The target is the aspartate carbamoyltransferase regulatory chain from Archaea.

Target sequence: MKVSKEVSDSELKVSKIKEGTVIDHVKAGTALIVLEMLGITGFEGTVATLSMNVPSKRQEKKDIVKIEDRFLERSEINQIALISPKATINEIKDFKVVNKFDVELPNVVSGFPKCINPKCITNAREPQKQTYYVKSIEPLKIRCKYCNIDMDLDDVIKQLTKFQGLTH

Starting binder, a 71-residue minibinder and the first parent sequence: RRGMKFKLVISEDGSITLDISYPNEENLKKVMKEVREERKKYPGDKTLKKLLKLLIRFLKYLLKKLRKRKQ

Every structure and every verdict on binding below is computed, not measured at the bench.

The first variant carries I20→H and L48→F. If both go ahead, the parent sequence is expected to be matched as a binder of the target. Position 20 lies on the binder's second strand, where isoleucine touches target L35 and A48 and pairs with A48 through the backbone. Histidine keeps all of that and adds a side-chain hydrogen bond to the backbone of target T41, while binder D19 loses its bond to T49. On helix 2, F48 only grazes target N53. Gain and loss may offset each other. The parent stays.

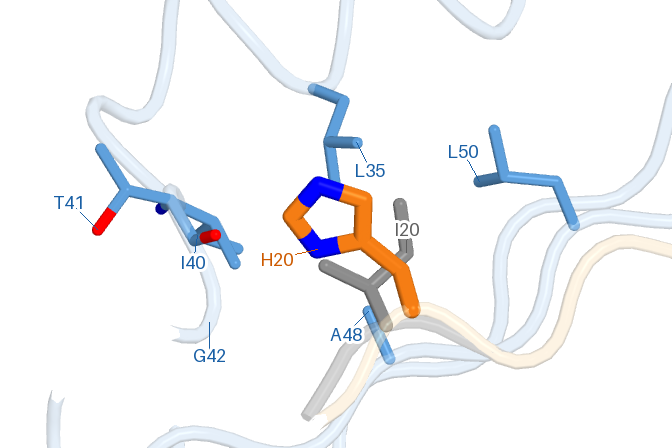
I20→H in close-up, with the old side chain in gray, the new one in orange and target residues including L35, T41 and A48 in blue. Each close-up shows one of several predicted models, with close polar atoms joined by dashes; only those that persist from model to model count as bonds in the text.

The next variant combines L48→M and L62→M, both on helix 2. Predicted binding after these mutations is the same. M48 merely brushes target N53, where leucine had no lasting contact. L62 rests against target T41, and so does M62. Exchanging one flexible, nonpolar side chain for another probably changes little here. The parent is kept.

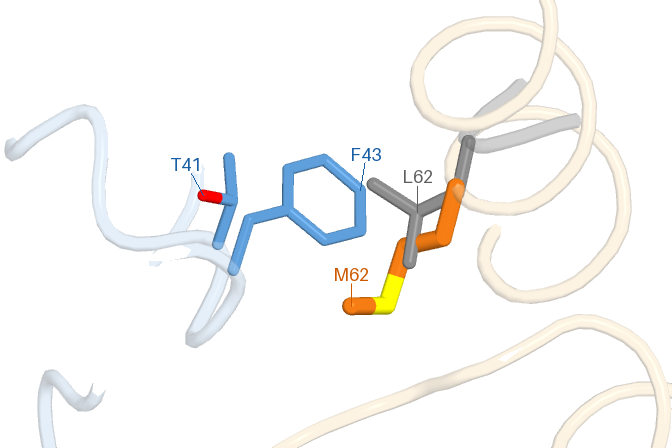
L62→M in close-up, with target T41 and F43.

I20→N and Y61→N come together next. With the parent sequence as the baseline, they are predicted to keep affinity for the target at baseline. N20 gives up the nonpolar contacts with target L35 and A48, but its side chain bonds to the backbone of T41 and the strand pairing with A48 survives. On helix 2, Y61 had lain against target E36 and F163; N61 reaches neither. Binder K65 now forms a salt bridge with E36, which may compensate in part. The parent is unchanged.

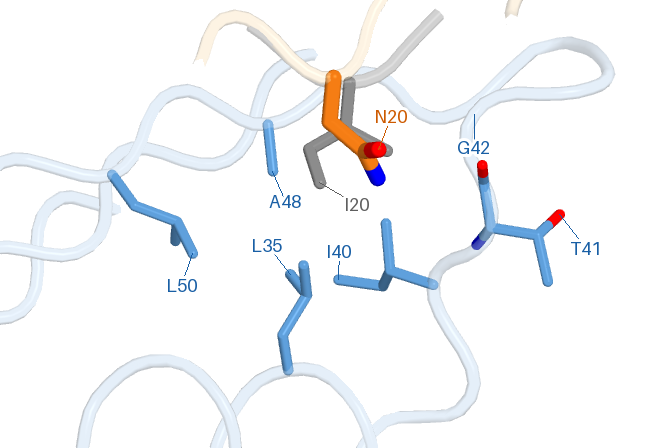
I20→N in close-up, with target residues including L35, T41 and A48.

A variant with Y22→N and Y61→R may render the binder, relative to the parent sequence, equally potent at binding the target, by prediction. Y22, in the loop after strand 2, pairs with target G42 through its backbone and covers G45 with its ring. N22 keeps the pairing and loses the cover. R61 still touches target F163 and adds a salt bridge to E36, a natural match of opposite charges that may balance the lost ring. The parent remains in place.

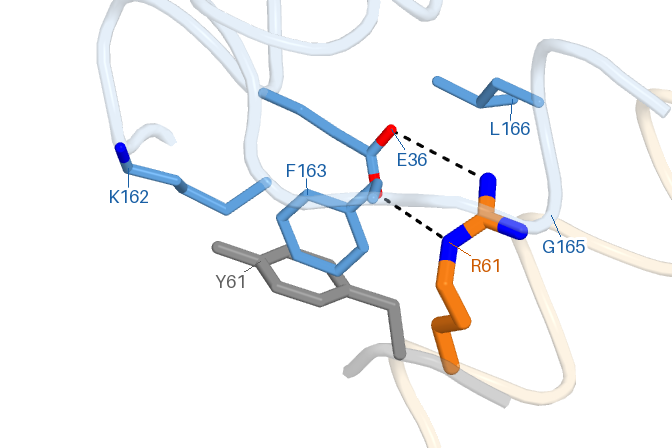
Y61→R in close-up, with target residues including E36 and F163.

L51→H and R57→W both alter helix 2. If they go ahead, the parent sequence is predicted to be matched as a binder of the target. L51 sits on target M52; H51 keeps that contact and gains hydrogen bonds to D63 and the backbone of G29. W57 trades R57's contact with target F163 for E36 and T161. Binder F58 and Y61 also lose their hold on F163, so the new contacts may only replace old ones. The parent stands.

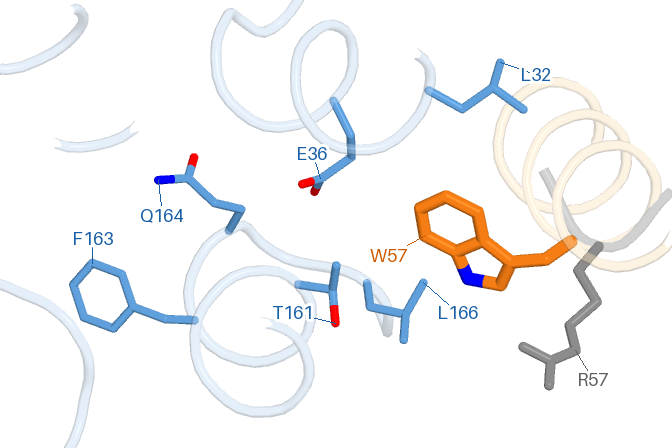
R57→W in close-up, with target residues including E36, T161 and F163.

Next come Y22→W and L62→A. Predicted binding after these mutations is far weaker. W22 loses the backbone pairing with target G42 and hardly meets G45. A62, on helix 2, has only a glancing contact with target T41 and F43, where leucine had rested firmly on T41. The small alanine probably leaves a gap, but the two mutations cannot be separated. Neither is kept.

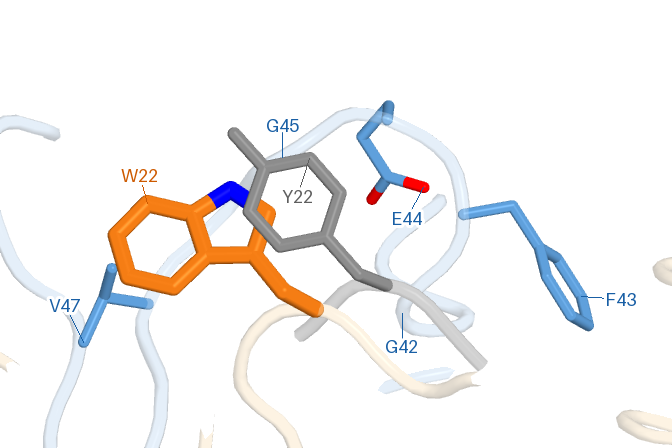
Y22→W in close-up, with target residues including G42 and G45.

M4→R and D19→L follow. With the parent sequence as the baseline, they are predicted to raise affinity for the target. M4, in a loop, had no lasting contact; R4 forms a salt bridge with target E68. On strand 2, D19 gives up a hydrogen bond to target T49, and L19 only skims V47, A48 and T49. Nearby, binder S15 bonds to target K13, T17 reaches L12 and I20 reaches L50. The new pairing of opposite charges is a likely contributor, though the share of each mutation is unknown. Both are carried forward, and the parent now has R4 and L19.

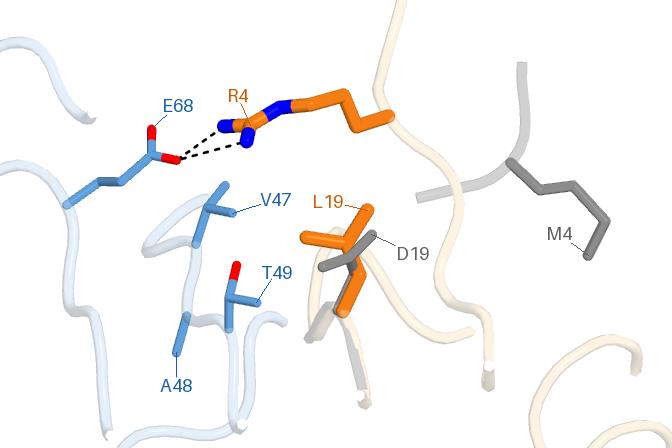
M4→R and D19→L in close-up, with target V47, A48, T49 and E68.

On this new parent, G14→Q and L66→F may render the binder equally potent at binding the target, by prediction. G14, on strand 2, makes a hydrogen bond to target N53 through its backbone, and Q14 does the same. On helix 2, F66 covers target F43 just as L66 did. Both changes preserve the existing contact, which probably explains the tie. The parent stays.

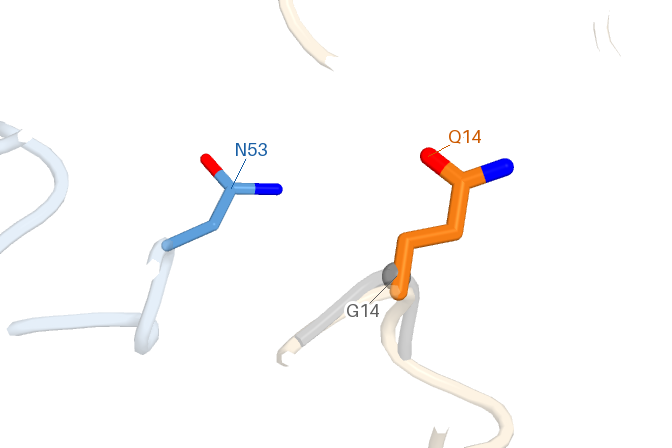
G14→Q in close-up, with target N53.

I16→K and Y61→D are tried together. If they go ahead, the parent sequence is expected to be matched as a binder of the target. On strand 2, K16 keeps the backbone pairing with target M52 but loses the side-chain contact. On helix 2, Y61 had bonded to target E36 and touched F163 and L166; D61 instead places a negative charge near negative E36. That looks unfavorable, and the contacts don't explain why the prediction holds level. The parent is retained.

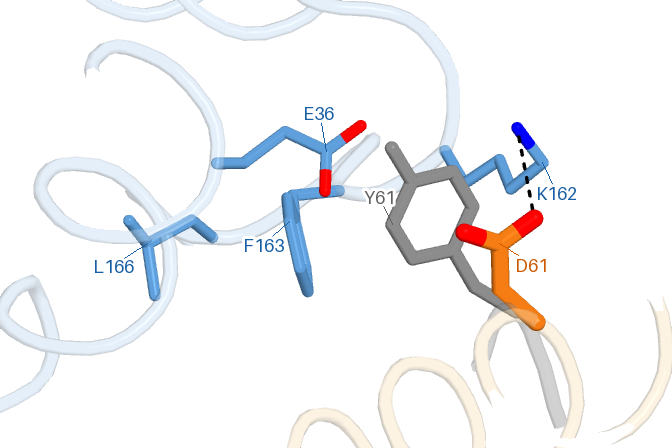
Y61→D in close-up, with target residues including E36, F163 and L166.

S15→A and I20→F both fall on strand 2. Predicted binding after them is the same. A15 loses the hydrogen bond to target K13 but still touches V54. F20 keeps L35, A48 and the backbone pairing, exchanging L50 for T41. The salt bridge between binder R4 and target E68 disappears, while T17 gains a bond to S51. These shifts may roughly cancel. The parent does not change.

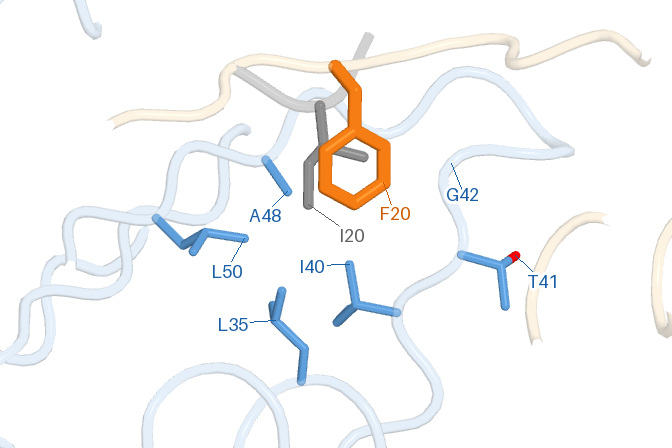
I20→F in close-up, with target residues including L35, T41, A48 and L50.

The next pair is S21→A and L55→W. With the parent sequence as the baseline, they are predicted to lower affinity for the target. A21, in the loop ending strand 2, still touches target V47. On helix 2, L55 rests on target L32; W55 spreads over L32, L50 and M52. Meanwhile binder I16 loses M52, and L18 and I20 lose L50. The large tryptophan may be crowding out the strand's side chains. The parent is kept.

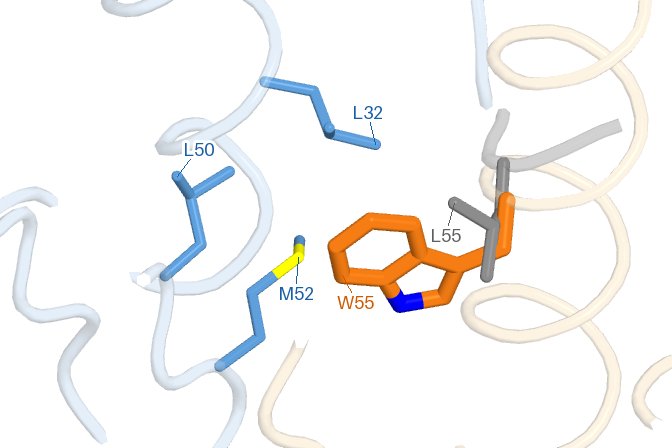
L55→W in close-up, with target L32, L50 and M52.

A variant with I20→V and R57→P may render the binder, relative to the parent sequence, more potent at binding the target, by prediction. V20 keeps target L35, A48 and the strand pairing, giving up L50 for T41. On helix 2, R57 had barely met target F163, whereas P57 rests against it. A nonpolar residue probably suits that aromatic neighbor better than a charged one, although proline often disturbs helices and the two effects are not separated. Both mutations are carried forward, so the parent now has R4, L19, V20 and P57.

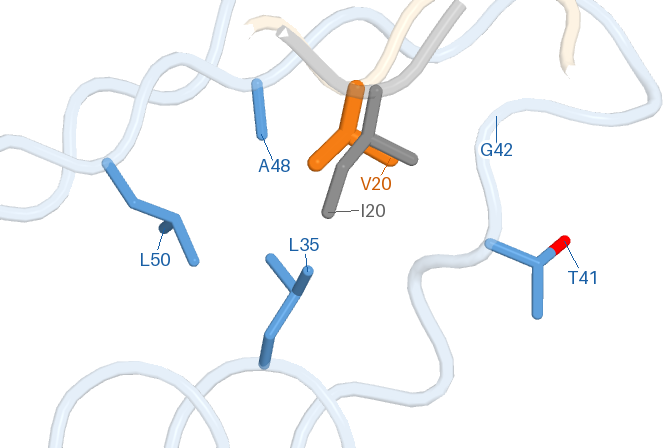
I20→V in close-up, with target residues including L35, T41, A48 and L50.

S15→V and L54→M are made on this parent. If they go ahead, the parent sequence is predicted to be matched as a binder of the target. V15 loses S15's hydrogen bond to target K13 but stays against V54. On helix 2, M54 makes firmer contact with target L32 and F163 than L54 did. Binder D13 loses its salt bridge to K13, so added nonpolar contact may be offsetting lost polar contact. The parent remains.

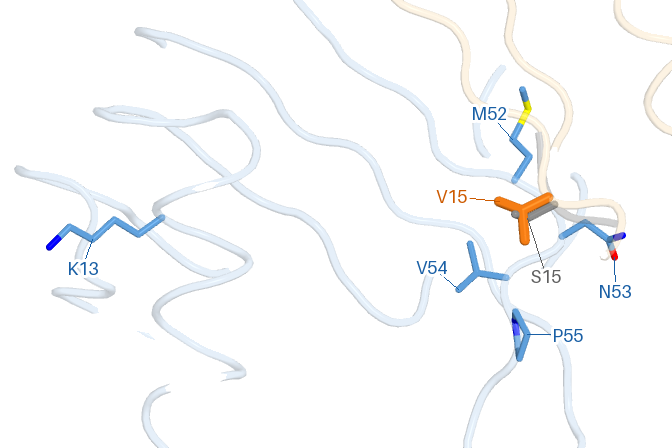
S15→V in close-up, with target residues including K13 and V54.

S15→N and S21→E come next. Predicted binding after these mutations is weaker. N15 loses the bond to target K13 and only skims V54 and its neighbors. E21 still touches target V47, but sets a charge beside a nonpolar side chain, a plausible cost. Binder D13 again loses its salt bridge to K13, as it did with V15, so that loss alone does not account for the drop. The parent stays.

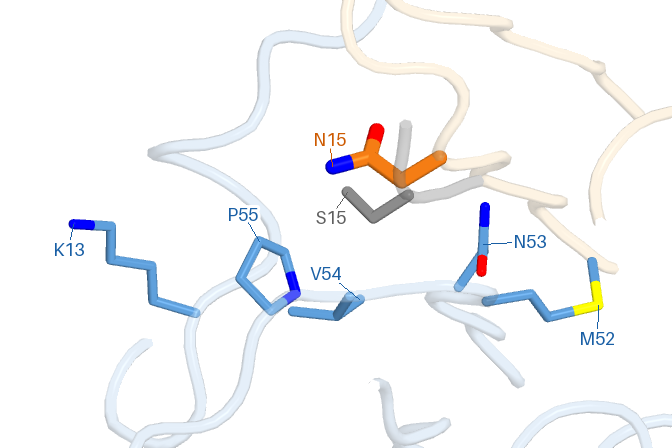
S15→N in close-up, with target residues including K13, N53 and V54.

T17→F and L18→E are neighbors on strand 2. With the parent sequence as the baseline, they are predicted to lower affinity for the target greatly. T17 had touched target L12, and L18 had covered L50 while pairing with its backbone. In the variant the binder settles in a different pose, with F17 against target M1 and V3 and E18 pairing with the backbone of K2. A charged glutamate is probably a poor replacement for leucine beside nonpolar L50. Neither mutation is kept.

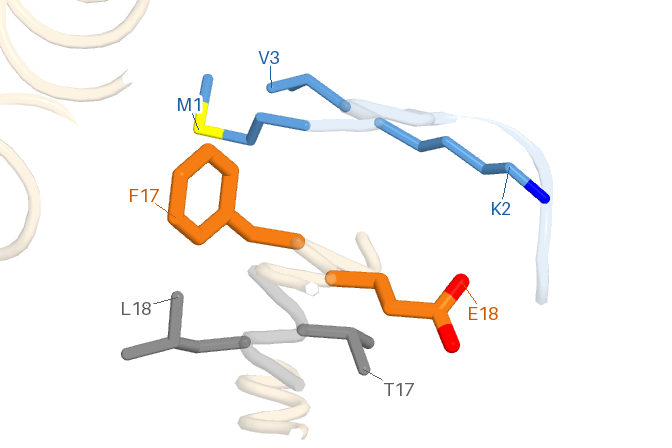
T17→F and L18→E in close-up, the old binder laid onto the new pose, with target M1, K2 and V3.

V9→L and S21→L may render the binder equally potent at binding the target, by prediction. On strand 1, L9 still meets target D9 and adds K13. L21 keeps V47 and adds G45. Against this, binder D13 and S15 both lose their polar links to target K13, with S11 gaining one. The exchange may be close to even. The parent is unchanged.

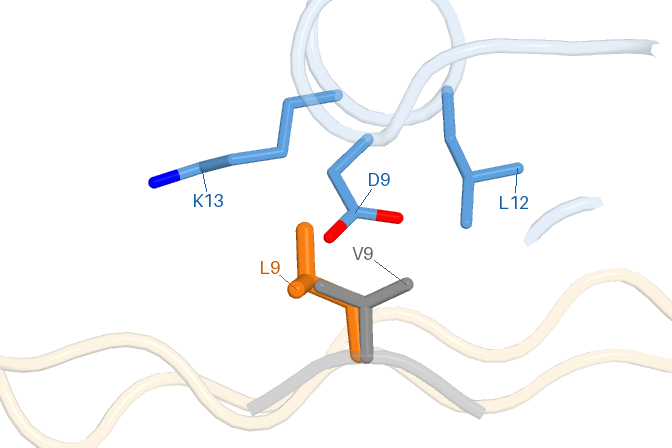
V9→L in close-up, with target D9, L12 and K13.

Y22→L joins K50→R. If they go ahead, the parent sequence is expected to be matched as a binder of the target. L22 keeps the backbone pairing with target G42 but loses the contact with G45. R50, on helix 2, just brushes target A28 and G29. The surviving pairing may be what matters most at position 22. The parent stands.

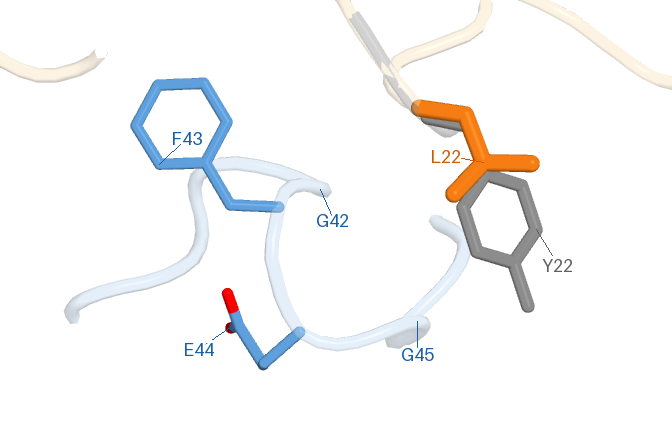
Y22→L in close-up, with target residues including G42 and G45.

G3→K and R69→V lie near the binder's two ends. Predicted binding after them is the same. K3, in a loop, touches the target no more than G3 did. At the end of helix 2, R69 rests on target F43, while V69 scarcely reaches it. This contact is probably a minor one. The parent is retained.

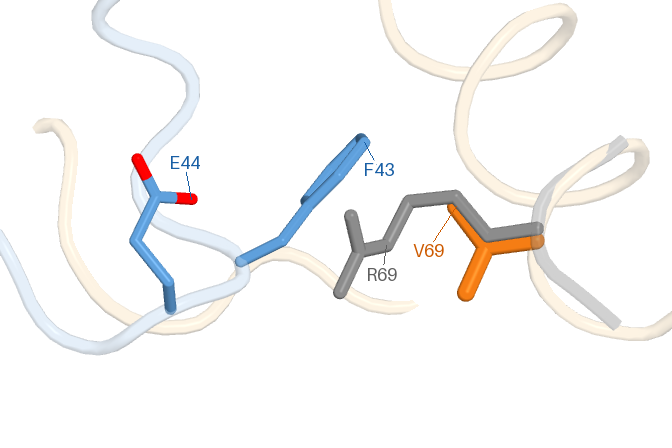
R69→V in close-up, with target F43 and E44.

T17→F returns, now with Y22→N. With the parent sequence as the baseline, the pair is predicted to keep affinity for the target at baseline. F17 swaps target L12 for T49, and N22 retains the pairing with G42 without touching G45. Binder D13 and S15 lose their links to K13. Since F17 is tolerated here, L18→E is the likelier source of the earlier collapse. The parent stays.

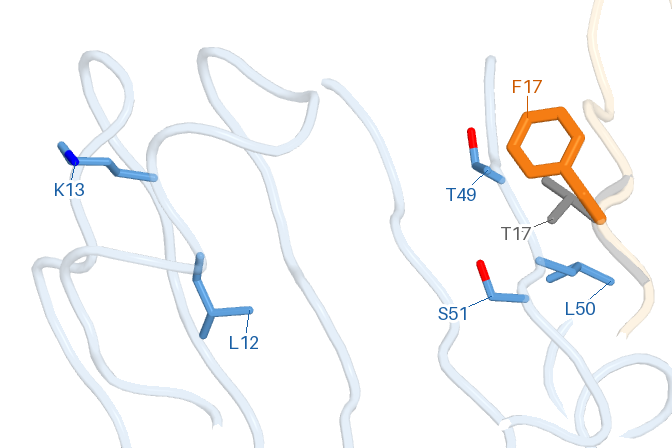
T17→F in close-up, with target residues including L12 and T49.

The best design overall is therefore the parent carrying M4→R, D19→L, I20→V and R57→P, predicted to bind better than the starting binder.

Final sequence: RRGRKFKLVISEDGSITLLVSYPNEENLKKVMKEVREERKKYPGDKTLKKLLKLLIPFLKYLLKKLRKRKQ

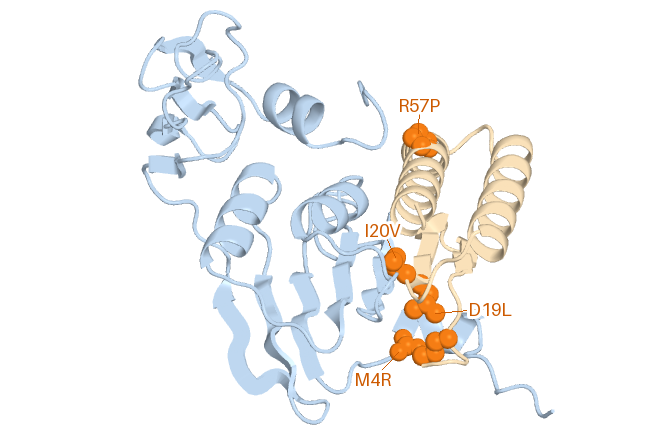
The whole final complex, with the target in pale blue, the binder in pale orange and the side chains that differ from the start as orange spheres.

The predictions favor a binder that lays strand 2 along the target's M52, L50 and A48 and covers the neighboring surface with helix 2. Position 18 wants a nonpolar side chain against L50; glutamate there is the likely fault in a failed pair. Position 20 tolerates several side chains that keep the pairing with A48, and valine appears in the better design. Position 22 accepts asparagine or leucine while its backbone still pairs with G42; tryptophan, which loses that pairing, is best avoided.

On helix 2, positions 55 and 62 favor medium-sized nonpolar residues against L32 and T41. Tryptophan at 55 and alanine at 62 both appear in weaker variants, though never alone. Position 57 can hold proline against F163, and position 61 is forgiving. Near the edge, an arginine at position 4 can pair with E68. Position 15 accepts alanine or valine, but asparagine is doubtful, as is glutamate at 21, since those two were tried only together.